Scientist: The target is large ribosomal subunit protein bL17 from Sulfurihydrogenibium sp.

Target sequence: MRHRVKTKSFHRKKEQREALFINLAKSLILNGKVETTLPKAKALRSFVEKLVTLAKEDTIHSKRLVAQRLKDQKVAKKLYTEIAPLFKERNGGYTRIYKLENRRIGDGGEKALIEFVEYPS

Starting minibinder: PDEDEDEGEGSEYTDADVAAVRELLREMRRREPDLDDDVIVLVISATYGFNEATARRAKARAEQ

Folding the sequences together gives this model.
């Protein structure tokens, strides 16, 4: 018997990490900005900017993919109907990141603000 | 025959996926060279809808 733990009725850490990341991306889309750690802001930039580029294609397929990646039809609809059109003339660079060196999140890591460079309202 | 298209088991990645992952990797590593591989795999998984094992394989292929 090793500590090999067959106990995993709570072992969903991989799915938990992805779900938390996607929820953070949804918050960025819904609010236009979100505070997080610097590494996560960089990750969000890569993910969300790919989604904006996909949403700009404005096809049935691209809209389905956006909804699949966000796991949320409503947030996806906001992205491709309200946000992506603002970037029709731009190729990339849809977000920017501000480093918040004097702010901490619970783990003491670097904090950052990521936001869309254009946002409705 | 056409079996080579089906050899990927349907849920595997394509050469186009590898090219896209390569560009994403170059961008992420250029801007932040010390990003954890787990974070990179998470972005690949989320961006392309891969499970973790597939995302790691696509990343490895893109790094070749």
């Amino acid at each position: 018997m090793r500590h090999r733990v067959k106990t995993k009725s709570f072992h969903r850490k991989k799915e938990q990490r992805e779900a938390l990341f996607i929820n953070l991306a949804k918050s960025l889309i819904l609010n236009g900005k979100v505070e997080t750690t610097l590494p996560k802001a960089k990750a969000l930039r890569s993910f969300v900017e790919k989604l904006v580029t996909l949403a700009k294609e404005d096809t049935i397929h691209s809209k389905r993919l956006v909804a699949q990646r966000l796991k949320d039809q409503k947030v996806a609809k906001k992205l491709y109907t309200e946000i992506a059109p603002l970037f029709k003339e731009r190729n990339g660079g849809y977000t920017r990141i501000y480093k918040l060196e004097n702010r901490r999140i619970g783990d003491g890591g670097e904090k950052a603000l990521i936001e869309f460079v254009e946002y409705p309202s | 025959p056409d079996e080579d298209e089906d050899e990927g088991e349907g849920s595997e990645y394509t050469d186009a996926d590898v090219a896209a992952v390569r560009e994403l990797l170059r961008e992420m590593r250029r801007r932040e060279p010390d990003l954890d591989d787990d974070v990179i795999v998470l972005v690949i998984s989320a961006t392309y809808g891969f499970n973790e094992a597939t995302a790691r394989r696509a990343k490895a292929r893109a790094e070749q």

All structures and binding effects here are computed predictions, not measurements.

The first variant has alanine in place of Arg31, which sits in the binder's first helix near the target's like-charged Arg45. Is that likely to harm binding?

Colleague: Yes, predicted binding is far weaker, and the binder cannot be placed reliably. Removing an apparent repulsion sounds helpful, but the arginine may contribute something these contacts don't reveal.

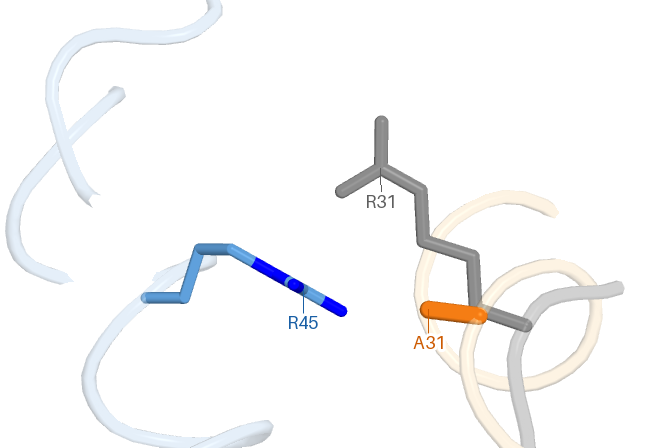
Alanine (orange) in place of binder Arg31 (gray), with target Arg45 (blue). These views use one predicted model apiece and draw its polar contacts as dashes; only those that persist from model to model count as bonds in the text.

Scientist: Take phenylalanine in place of Val43, which rests against target Ala43 from the binder's second helix. Stronger binder, weaker binder, or no change?

Colleague: A much weaker binder is predicted, with no dependable pose. The ring is probably too bulky for the space valine occupies.

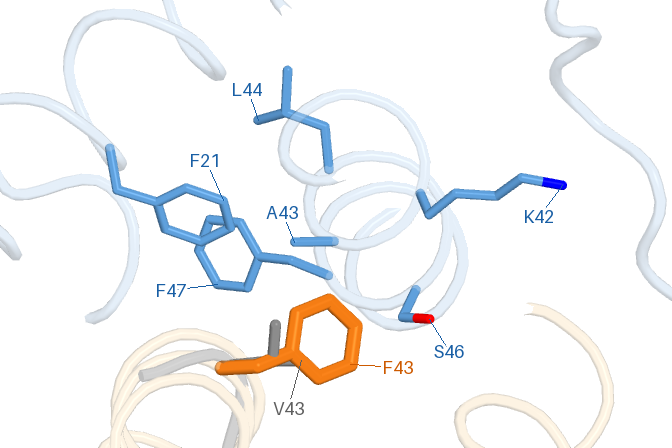
Phenylalanine in place of binder Val43, overlaid on the parent's pose, with target Phe21, Ala43, Ser46 and Phe47.

Scientist: Tell me plainly whether leucine in place of Arg31, with threonine in place of Ser45, helps or harms the binder. That second-helix serine only grazes target Glu18.

Colleague: It harms predicted binding greatly. The binder's placement is uncertain, and neither substitution can be blamed individually.

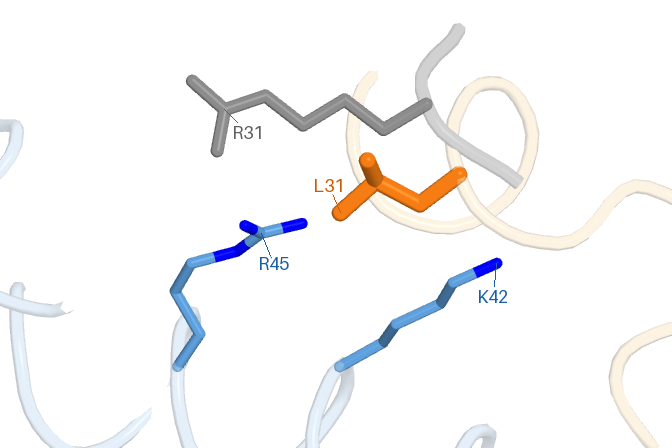
Leucine in place of binder Arg31, with target Lys42 and Arg45.

Scientist: What would you anticipate from tryptophan in place of Glu32, a binder loop residue that just reaches target Lys42?

Colleague: A steep decline in predicted binding. No trustworthy pose emerges, but an acid plausibly suits this positively charged patch better than a large aromatic ring.

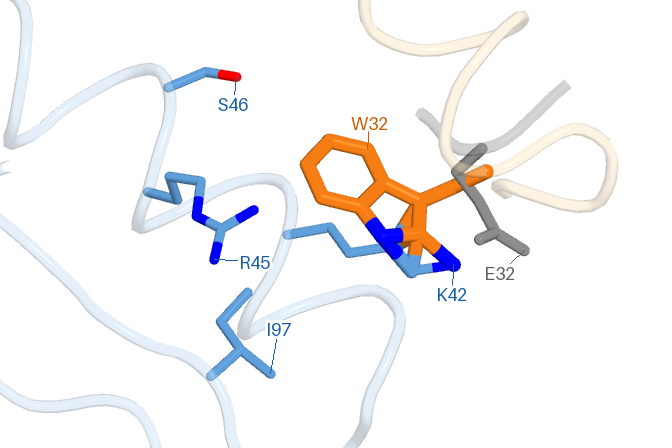
Tryptophan in place of binder Glu32, with target Lys42, Arg45 and Ser46.

Scientist: Next come serine in place of Leu24, which leans on target Lys50 from the first helix, and glutamate in place of Arg31, near target Arg45. Are they likely to strengthen binding?

Colleague: No, they are predicted to weaken it, leaving the pose unresolved. Losing the leucine's packing could outweigh any new charge attraction, though the two effects can't be separated.

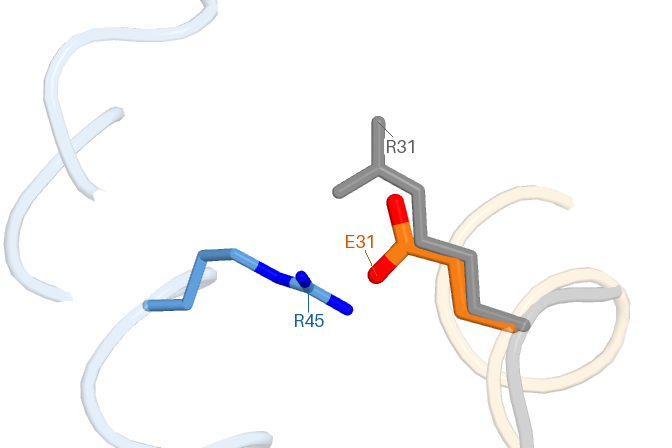
Glutamate in place of binder Arg31, overlaid on the parent's pose, with target Arg45.

Scientist: Suppose tryptophan in place of Glu32 comes with glutamate in place of Gly49, a binder loop residue brushing target Arg69. Is that likely to be harmful?

Colleague: Yes, modelled binding is far worse, again without a reliable pose. The added glutamate does not rescue the tryptophan variant.

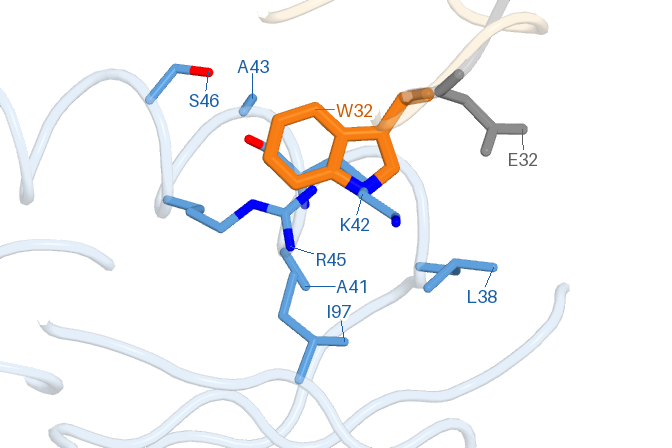
Tryptophan in place of binder Glu32, overlaid on the parent's pose, with target Lys42, Arg45 and Ser46.

Scientist: How would you sort asparagine in place of Gly49 plus serine in place of Glu52, which lies against target Lys14 from the third helix: stronger, weaker or unchanged?

Colleague: About unchanged in the prediction. Asn49 skims target Lys71, Ser52 hardly reaches target Lys14, and binder Tyr48 loses its backbone hydrogen bond to target Arg69. The contacts don't explain why this costs so little. The starting design remains the parent sequence.

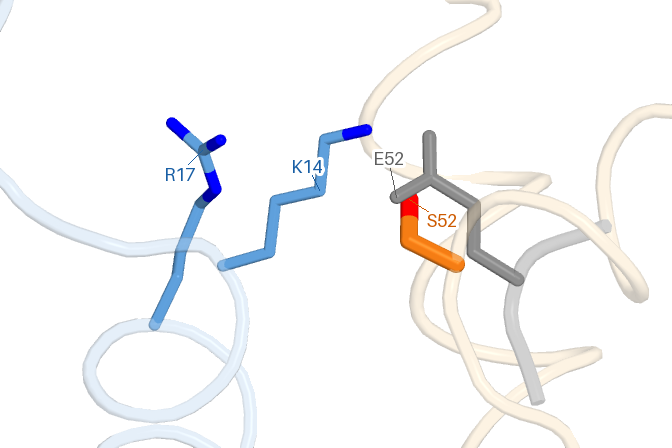
Serine in place of binder Glu52, with target Lys14 and Arg17.

Scientist: Now consider serine in place of Met28 and leucine in place of Val39. The first-helix methionine presses on target Ser46, while the second-helix valine scarcely meets target Pro39 and Ala43. Does the pair help or harm?

Colleague: It helps predicted binding greatly, and both substitutions enter the parent sequence. Leu39 settles against target Pro39 and Ala43, while Ser28 keeps only a glancing contact with Ser46. The longer leucine may fill a nonpolar gap, though this variant alone can't assign credit.

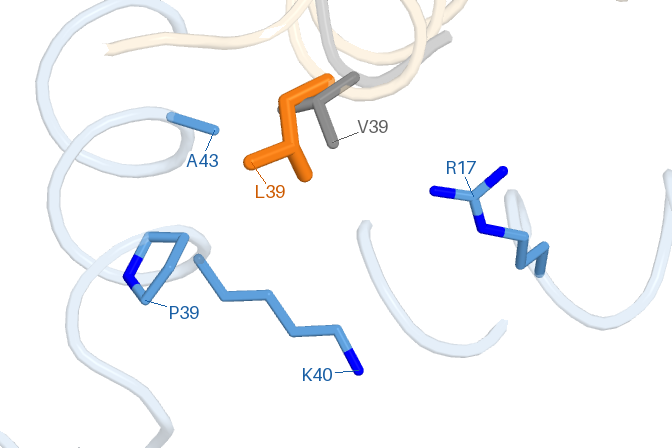
Leucine in place of binder Val39, with target Pro39, Lys40 and Ala43.

Scientist: What would you expect from tryptophan in place of Glu52, the binder's contact with target Lys14?

Colleague: Essentially no change in computed binding, so the glutamate stays. Tryptophan covers target Lys14 and Glu18, but extra contact with flexible, charged side chains may be worth little.

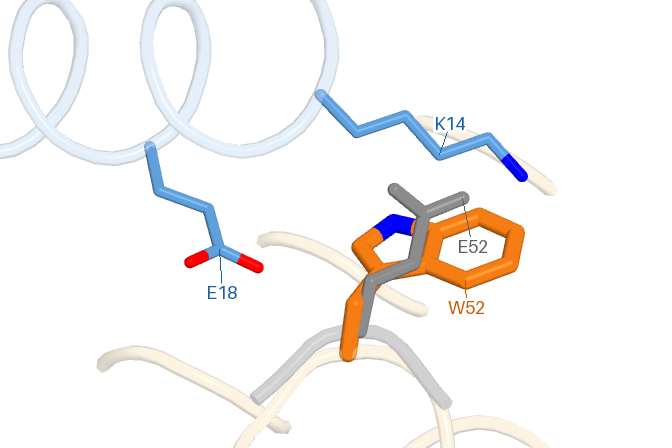
Tryptophan in place of binder Glu52, with target Lys14 and Glu18.

Scientist: Another variant has alanine in place of Leu39, beside target Pro39 and Ala43, and valine in place of Thr47. That second-helix threonine touches target Lys50 and makes a backbone hydrogen bond to target Arg69. Is stronger binding likely?

Colleague: No, weaker binding is predicted. Val47 keeps both interactions and adds target Phe47, whereas Ala39 loses Pro39 and only brushes Ala43. I suspect the lost leucine packing, although both substitutions could contribute.

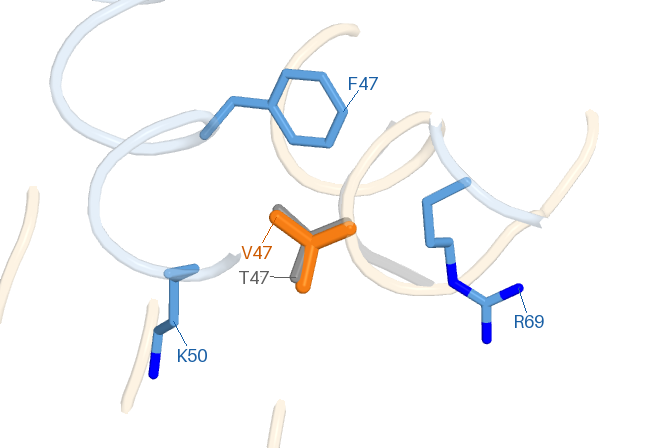
Valine in place of binder Thr47, with target Phe47, Lys50 and Arg69.

Scientist: Is tyrosine in place of Leu39, on that same target patch, likely to be harmful?

Colleague: No, it is predicted to be neutral, and leucine stays. Tyrosine retains target Pro39 and Ala43 and also reaches Lys40. There seems to be room for a ring, but little reward for it.

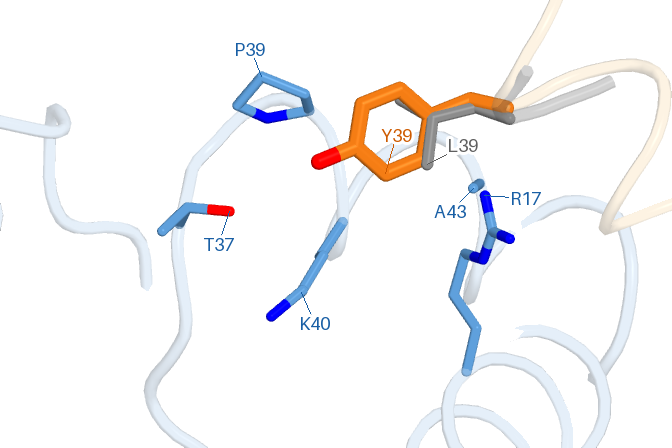
Tyrosine in place of binder Leu39, with target Pro39, Lys40 and Ala43.

Scientist: In the current parent sequence, binder Arg31 forms a salt bridge with target Glu49. Is lysine in place of Arg31 stronger, weaker or no different?

Colleague: Weaker, by the prediction. Lysine keeps the charge but holds no lasting contact with the target. Arginine's reach and its broad, hydrogen-bonding guanidinium group probably matter.

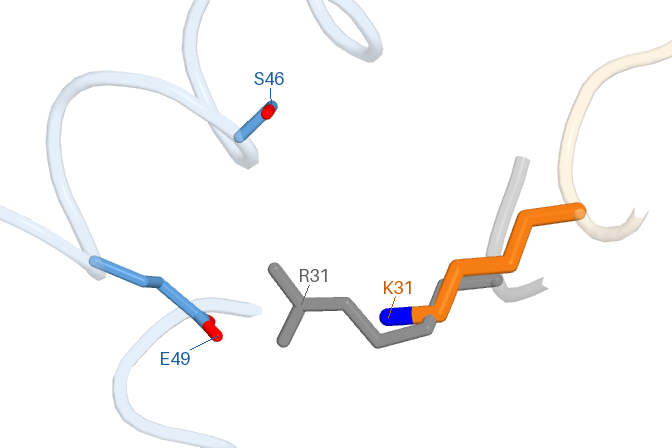
Lysine in place of binder Arg31, with target Ser46 and Glu49.

Scientist: Does histidine in place of Leu24, which rests on target Lys50, help or harm?

Colleague: It helps modelled binding and joins the parent sequence. His24 still lies against Lys50 and adds hydrogen bonds to the side chain and backbone of target Ser46. Binder Val43 also gains contact with target Phe47. The ring likely supplies polar anchoring without sacrificing packing.

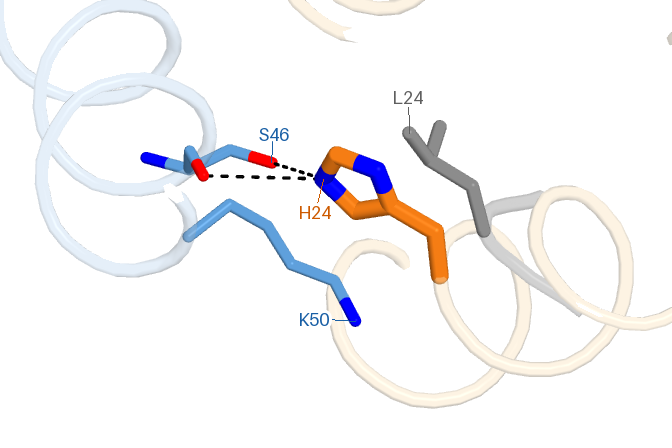
Histidine in place of binder Leu24, with target Ser46 and Lys50.

Scientist: What do you anticipate from aspartate in place of Arg31? The arginine now lies against target Arg45 while pairing with target Glu49.

Colleague: A decline in predicted binding. Aspartate makes no persistent target contact. It is probably too short to exploit Arg45, and it cannot form the salt bridge with Glu49.

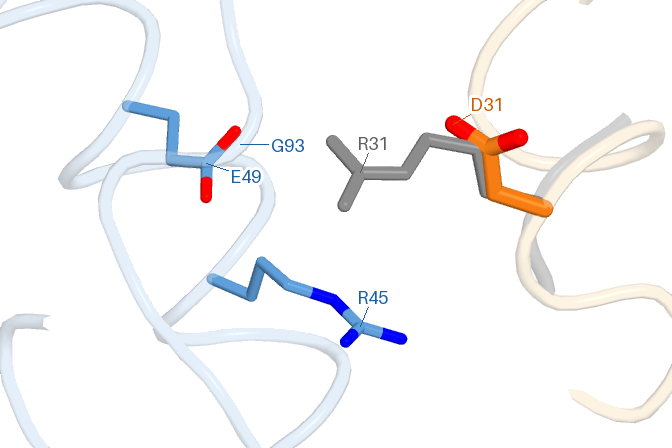
Aspartate in place of binder Arg31, with target Arg45 and Glu49.

Scientist: Is tyrosine in place of Leu42 likely to strengthen binding? This second-helix leucine sits against target Glu18 and Phe21.

Colleague: No, it is expected to weaken it. Tyrosine meets target Arg17 and Glu18 but loses Phe21, apparently giving up useful hydrophobic contact. Elsewhere, binder Leu39 reaches target Lys40, and binder Glu52 approaches the target's like-charged Glu18.

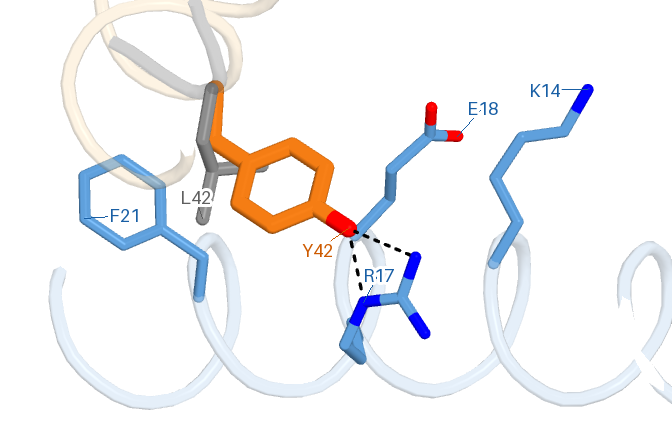
Tyrosine in place of binder Leu42, with target Arg17, Glu18 and Phe21.

Scientist: Would glycine in place of Ala46 be harmful? The alanine nestles against target Phe21 and Phe47 from the second helix.

Colleague: Yes, computed binding is weaker. Glycine only skims target Phe47 and Arg69, and like charges draw together: binder Glu52 with target Glu18, and binder Arg56 with target Arg17. Losing the methyl group probably leaves a gap and may loosen the helix.

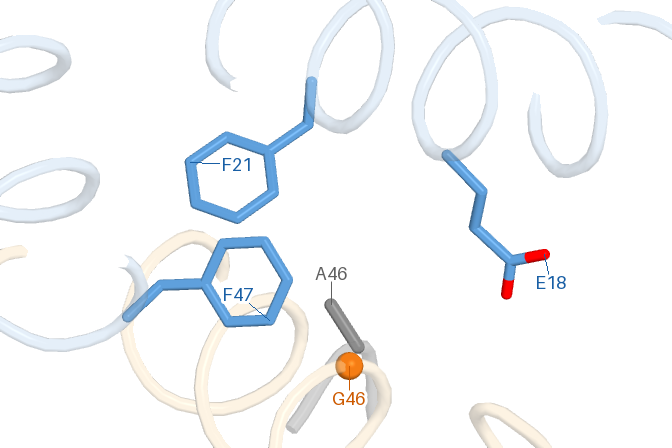
Glycine in place of binder Ala46, with target Glu18, Phe21 and Phe47.

Scientist: Sort methionine in place of Ser28, which lightly touches target Ser46: stronger, weaker or no change?

Colleague: A stronger binder is predicted, so methionine is kept. It restores packing against Ser46, probably through its greater reach. That suggests Leu39 drove the earlier paired gain, although binder position 24 has changed since then.

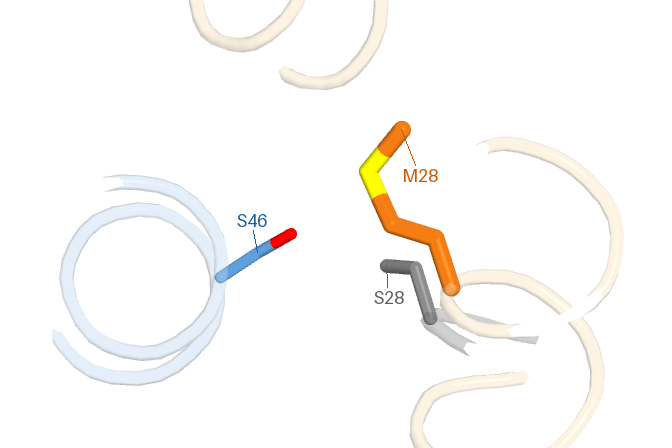
Methionine in place of binder Ser28, with target Ser46.

Scientist: Which design ranks best overall?

Colleague: That last variant, with far better predicted binding than the start. It differs only by histidine in place of Leu24 and leucine in place of Val39, and its interface is modelled with confidence.

Final sequence: PDEDEDEGEGSEYTDADVAAVREHLREMRRREPDLDDDLIVLVISATYGFNEATARRAKARAEQ

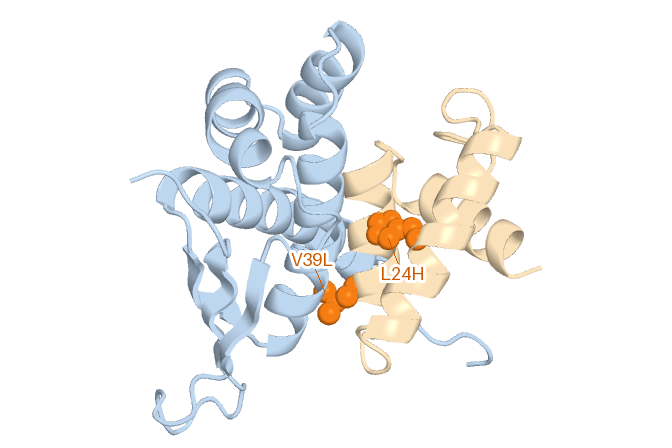
The final complex, with the target pale blue, the binder pale orange, and binder His24 and Leu39 as orange spheres.

Scientist: So what does this target want from a binder?

Colleague: The predictions favor closely fitted nonpolar side chains along the binder's second helix: Leu39 against target Pro39 and Ala43, and Leu42, Val43 and Ala46 over the patch around target Phe21 and Phe47. Binder Thr47 and Tyr48 add backbone hydrogen bonds to target Arg69.

Alongside, they favor binder His24 hydrogen-bonding to target Ser46, with binder Met28 packed against the same residue. They also favor matched charges: binder Arg31 with target Glu49, and binder Glu32 with target Lys42 and Arg45.

Binder position 52 appears tolerant, and 39 accepts tyrosine. The predictions argue against large aromatics at 32, 42 or 43, glycine at 46, serine at 28, probably short side chains at 39, and replacing Arg31, even with lysine.